Interviewer: The target is the Streptomyces mini-circle protein: MPSGWSPLELLKHLAYVERRWLRWGFLGEEMDERTAWGDDDPESGRWQVREDESPAQIRDLFARECAHSRRIVAAAGLQDRAADTGRFPPPAEPPTLSWILFHVLQEYARHAGHLDVVRELTDGRVGE

The starting nanobody is: QVQLVESGGGSVQAGGSLRLSCAASGNASSLRSMGWFRQAPGKEREGVAALRWRDGDTYYADSVKGRFTVSLDNAKNTVYLQMNSLKPEDTALYYCAALRVQLRSDVFDSELYAYWGQGTQVTVSA

Predicted complex (target, then binder):
């Protein structure tokens, strides 16, 4: 039994991390839970790549979500509050962009070892 | 949600003036940014003017600077676009758009705006 993830599952998960924090979170884009979570299962903690999804499709998804995040961040200030709809509705005060970016960074840092394994398997180079 | 309704479009001869209105209803008190966009037949939608709701800072496309003025009436939750010295190239369908976050740059990136009106036609005759 594998450890519960693959390099493609991680990449797809990070695409939805970007979407949930920036598009749904900061910008407040209206979306349903299926759109926000994709195939991530928060109850089990598993991430899934469907049998009909290719590596190219997943890389493209990740690139598109990251590009959207960059557009949002470039247009806003670090102290700006997120929209009060979408992910952060009342009564709680929406977080700042800087708070959101800190948590996105934490997601990537948590998975830094996973990224080294992905690079190693893809091009045969040993990470540091 | 928020609904945006434009009005004030119409036909005018070159050199004339029109005033567009964009009335916001629903939970409009949380709006932070507003933009006016236009689209002429066969052309891409472009930003015209933008306003930050709370502080009143305004932004204008180079093609309309000095001729167009955007303003806010907080009491009516209405944003206006005063268009003076109109030219035939100003002929377009004009949309207002709004967002619940404050934009500091890229204020004319239409993909960032969440709420859109139906548009109002402006036609300027030579």

Designer: All structures and binding outcomes here are computed predictions, not measurements.

Interviewer: Is the binder mutant A114V affinity-enhancing, affinity-reducing or neutral?

Designer: Strongly affinity-enhancing, by prediction. Ala114, in the binder's CDR3 loop, has no steady contact, whereas valine rests against the target's Leu27 and Glu29. The larger nonpolar side chain probably reaches surface that alanine cannot. This becomes the best design so far.

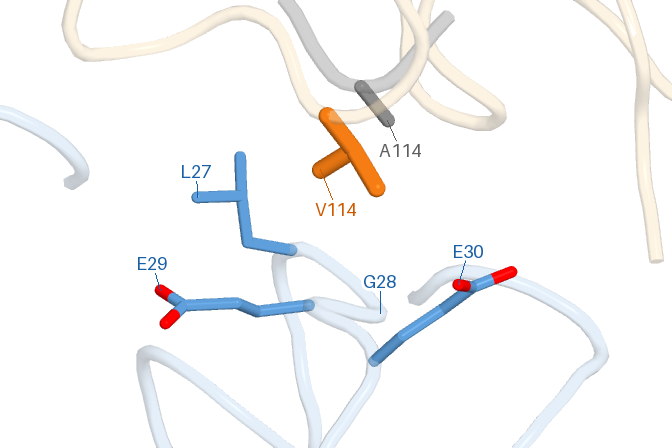
A114V beside target Leu27 and Glu29, with the old side chain gray, the new one orange and target residues blue. In every panel, a dashed line is a polar contact in that particular model; the discussion ignores those that don't recur across predictions.

Interviewer: Does adding S30T/Y115W reduce binding?

Designer: Yes, it reduces predicted binding. In CDR1, Ser30 hydrogen-bonds to target Asp84, while threonine only leans against it. In CDR3, Tyr115 lies against target Glu30, but the bulkier tryptophan meets Thr85 instead. Either change could be the cost, and neither is kept.

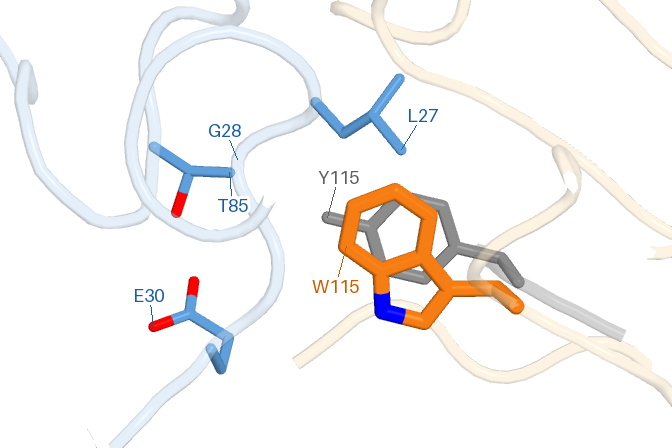
Y115W with target Glu30 and Thr85.

Interviewer: Is binding diminished in the CDR3 mutant L103S/D109N/E111L?

Designer: Yes, predicted binding is greatly diminished, so the mutant is dropped. Beforehand, Leu103 grazes target Ala75, and Asp109 and Glu111 both form salt bridges with target Arg71. Afterwards there is no reliable pose. Leaving that positive arginine with neither acidic partner may be responsible, though no replacement is tested alone.

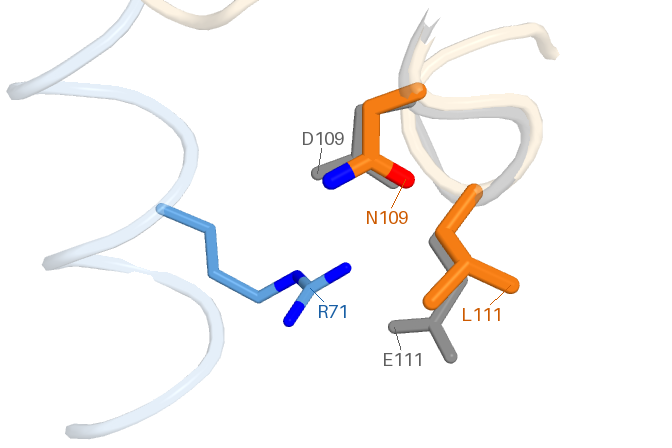
E111L and D109N laid onto the earlier design's pose, beside target Arg71.

Interviewer: Is S30I/V101A/V114H an upgrade?

Designer: No, a steep predicted downgrade, and the binder cannot be placed with confidence. Isoleucine lacks the hydroxyl that Ser30 offers target Asp84. Alanine shortens CDR3's Val101, which nestles against target Phe26, Ala82 and Ala83, and histidine puts a polar ring where Val114 meets target Leu27 and Glu29. Any of these could hurt.

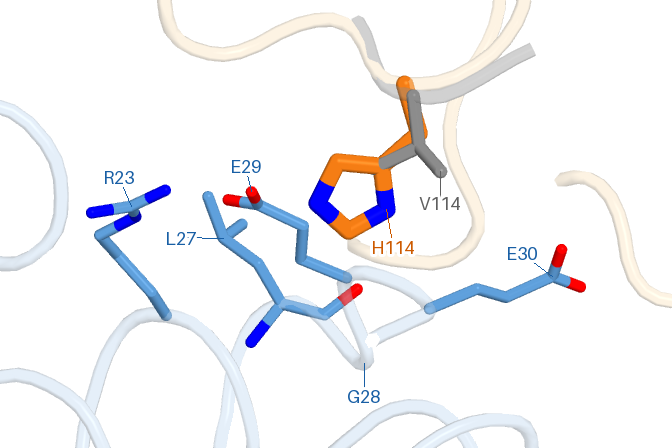
V114H near target Leu27 and Glu29.

Interviewer: Is L112T an improvement or a regression over the best design so far?

Designer: A large regression in modelled binding. Leu112, in CDR3, sits against Arg71 and Ile72 on a target helix, and with threonine no convincing complex emerges. This lone replacement suggests that the spot needs leucine's nonpolar reach, which a short, polar side chain cannot supply.

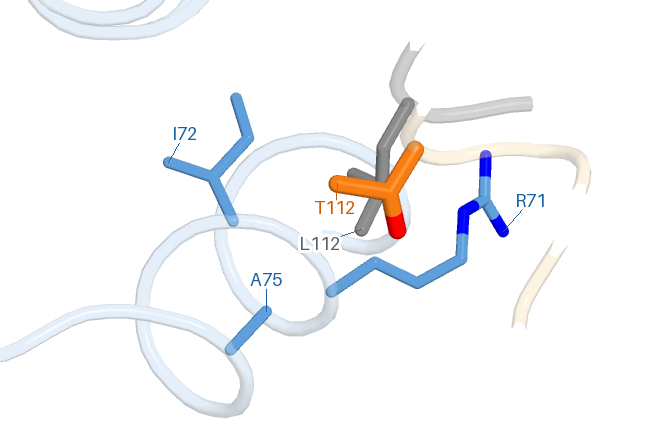
L112T with target Arg71, Ile72 and Ala75.

Interviewer: How would you classify L103M/E111D/L112Y?

Designer: As sharply affinity-reducing in the prediction, with no dependable pose to inspect. Methionine alters a marginal contact with target Ala75, aspartate shortens the acid reaching target Arg71, and tyrosine replaces Leu112 with a broad ring. I suspect the tyrosine, given that position's sensitivity, but the effects are entangled.

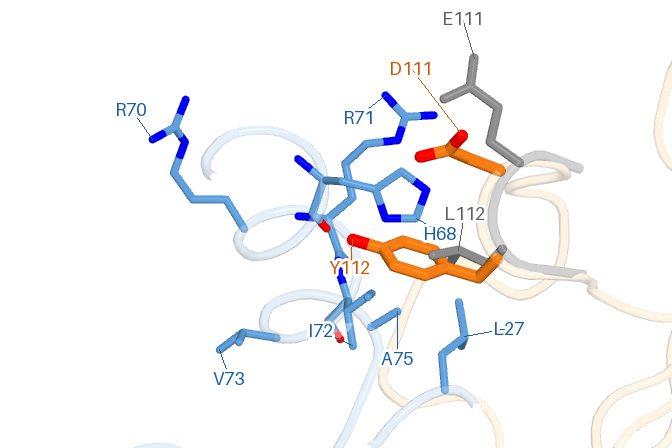
L112Y and E111D laid onto the earlier design's pose, near target His68, Arg71 and Ile72.

Interviewer: Does S30N/E111Y reduce binding?

Designer: No, predicted binding holds. Asn30 preserves the hydrogen bond to target Asp84. Tyr111 gives up the salt bridge but still lies against target Arg71, and the binder's Val114 picks up target Gly28. Position 111 therefore seems able to do without its charge. With no clear gain, the A114V design stays.

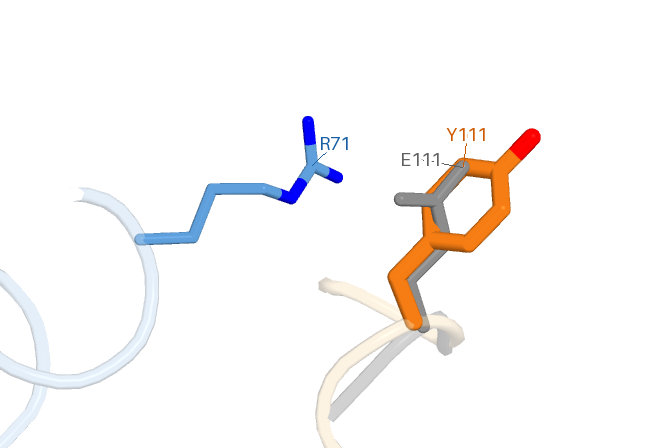
E111Y beside target Arg71.

Interviewer: Is binding diminished in V101P?

Designer: Yes, severely, according to the prediction. Valine's fit against target Phe26, Ala82 and Ala83 gives way to an uncertain placement of the binder. Proline restricts the backbone and removes its amide hydrogen, so it may distort CDR3 as well as spoil that nonpolar fit.

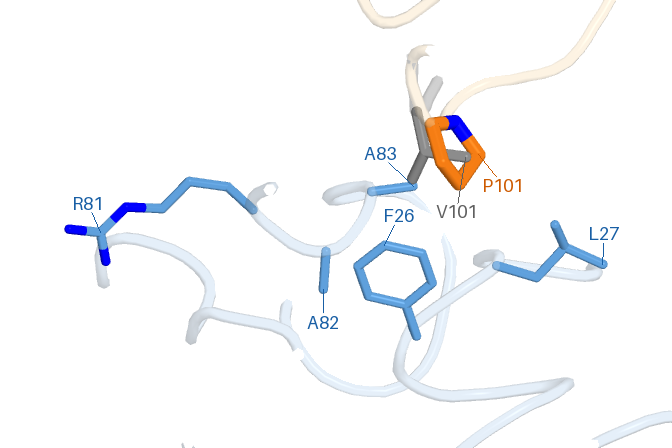
V101P with target Phe26, Ala82 and Ala83.

Interviewer: Is E111L/V114L an upgrade?

Designer: Yes, a predicted upgrade, and both replacements carry forward. Leu111 stays against target Arg71 without a salt bridge, Leu114 keeps the contacts with target Leu27 and Glu29, and the binder's Val101 now reaches Leu27 too. Better nonpolar packing is plausible, though neither leucine can take sole credit. E111L also appears in L103S/D109N/E111L, so suspicion there shifts toward the other two replacements.

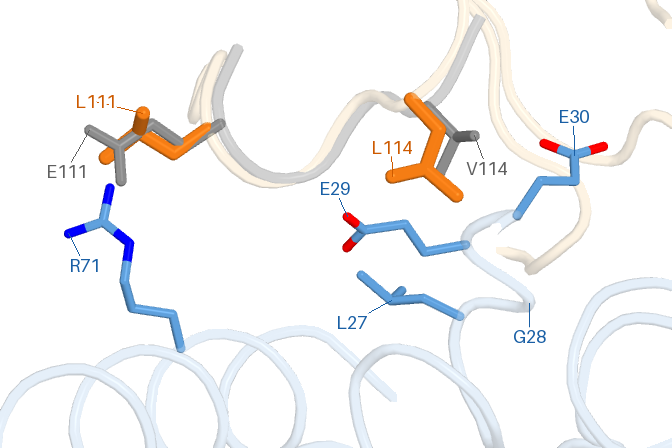
V114L and E111L with target Leu27, Glu29 and Arg71.

Interviewer: Against that design, is R100Y/L111F/L112Y an improvement or a regression?

Designer: A major computed regression, leaving no trustworthy pose. In CDR3, Arg100 lies along target Ala83 and Thr85, Leu111 meets Arg71, and Leu112 meets Arg71 and Ile72. Three rigid aromatic rings may not fit these spaces. L112Y now features in two heavy losses, although never alone.

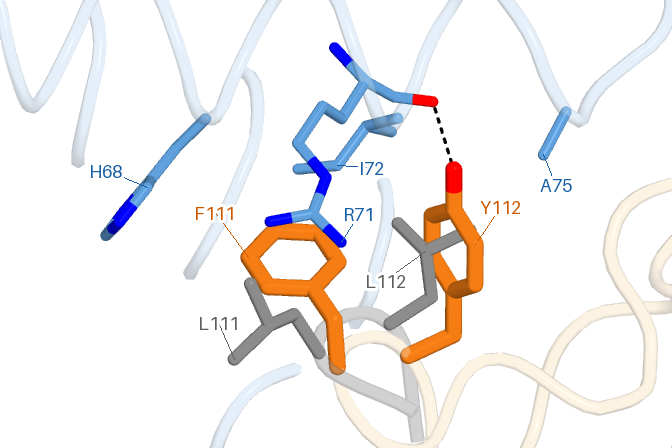
L112Y and L111F near target His68, Arg71 and Ile72.

Interviewer: Is V101L/S105T/L114F affinity-enhancing, affinity-reducing or neutral?

Designer: It is expected to be strongly affinity-reducing, and its contacts cannot be assigned reliably. Val101 and Leu114 both touch target Leu27, so enlarging them together may crowd it. Ser105, also in CDR3, hydrogen-bonds to the backbone of target Ala74 and Ala75, an arrangement that threonine's branch might disturb.

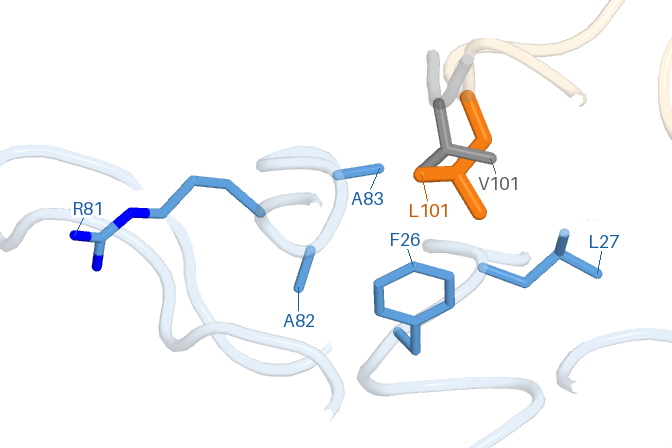
V101L with target Phe26, Leu27 and Ala83.

Interviewer: Does L99V/Q102N/S105N, all in CDR3, reduce binding?

Designer: No, it increases predicted binding, and all three are kept. Val99 settles against target Leu27, which leucine only brushes. Asn102 remains as peripheral as glutamine, and Asn105 retains the hydrogen bonds to target Ala74 and Ala75. The binder's Leu111 also gains target His68. The loop may seat more snugly, but the contacts don't reveal which replacement matters.

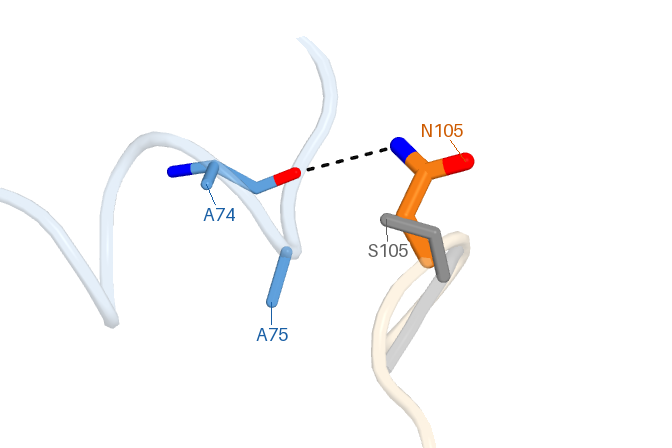
S105N beside target Ala74 and Ala75.

Interviewer: Is binding diminished when R32Q/V101A/Y115A is added?

Designer: Yes, modelled binding is diminished. Position 32, in CDR1, has no steady contact either way. Val101 fits against target Phe26, Leu27, Ala82 and Ala83, whereas alanine merely skims the first two. Ala115 loses tyrosine's hydrogen bond to target Glu30. The two truncations to alanine are the likeliest causes.

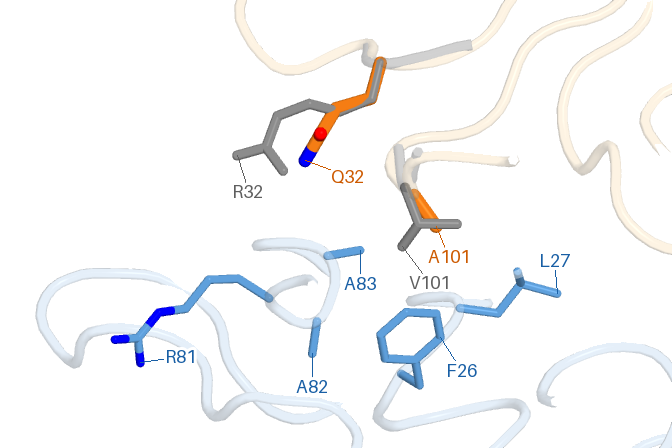
V101A and R32Q, with target Phe26, Leu27, Ala82 and Ala83.

Interviewer: Is R100N/L103M/L111I an upgrade?

Designer: More of a predicted sidegrade, so it isn't adopted. Asn100 trades arginine's packing on target Ala83 and Thr85 for a hydrogen bond to Thr85. Met103 makes fuller contact with target Ala75, and Ile111 keeps His68 and Arg71. Elsewhere, the binder's Gln1 gains a hydrogen bond to target Glu30, while Ser30 loses its bond to target Asp84. Gains and losses may simply cancel.

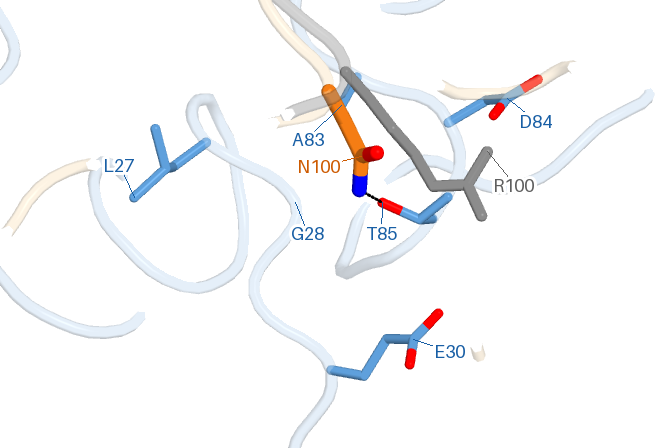
R100N near target Ala83, Asp84 and Thr85.

Interviewer: Is S30N/D109P/L112A an improvement or a regression over the best design so far?

Designer: A large predicted regression. Asn30 lets go of target Asp84, Pro109 touches target Ala75 in place of the salt bridge to Arg71, and Ala112 keeps Ile72 but loses Arg71. Other binder contacts go too: Val99 with Leu27, Arg104's salt bridge with Asp80, and Asn105's hydrogen bond with Ala74. Since S30N is tolerated in an earlier mutant, the CDR3 replacements probably unsettle the loop.

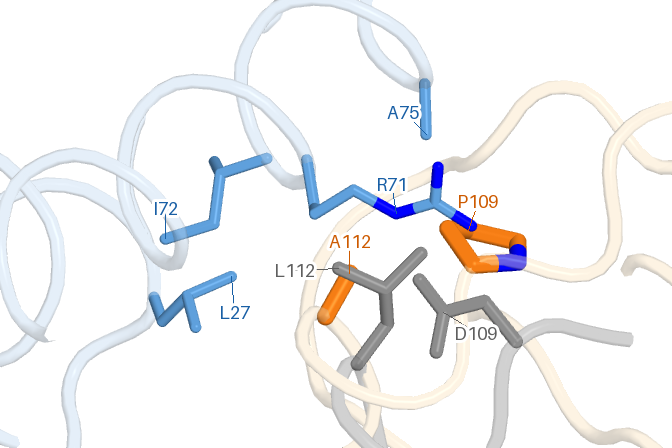
L112A and D109P with target Arg71, Ile72 and Ala75.

Interviewer: Which design is best overall?

Designer: The one carrying L99V/Q102N/S105N/E111L/A114L, which has a confidently modelled interface and is predicted to bind far better than the start: QVQLVESGGGSVQAGGSLRLSCAASGNASSLRSMGWFRQAPGKEREGVAALRWRDGDTYYADSVKGRFTVSLDNAKNTVYLQMNSLKPEDTALYYCAAVRVNLRNDVFDSLLYLYWGQGTQVTVSA

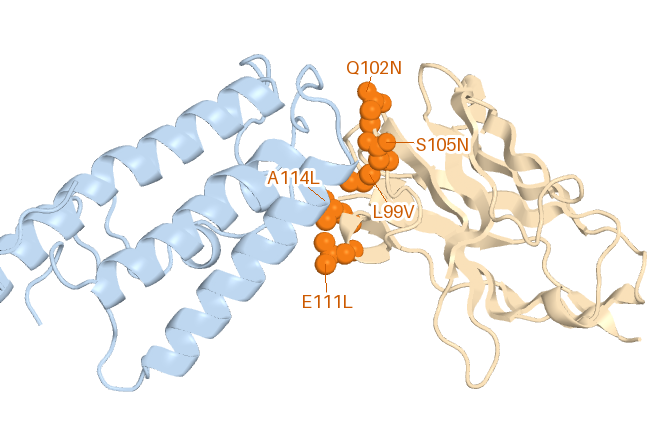
The whole final complex, with the target pale blue, the binder pale orange and side chains that differ from the start as orange spheres.

Interviewer: What does this target want from a binder?

Designer: The predictions favor medium-sized aliphatic side chains along CDR3. The binder's Val99, Val101 and Leu114 gather around target Leu27, while Leu111 and Leu112 cover the target helix at His68, Arg71 and Ile72. Position 111 is fairly permissive and appears to need packing more than charge.

Around that core, they favor keeping the polar links from binder to target: salt bridges from Asp109 to Arg71 and Arg104 to Asp80, and hydrogen bonds from Ser30 to Asp84, Tyr115 to Glu30, and Asn105 to the backbone of Ala74 and Ala75.

The clearest things to avoid are proline at binder position 101 and threonine at 112. Every other mutant that alters Val101 or Leu112, or removes Asp109, also loses predicted binding, though always alongside other replacements.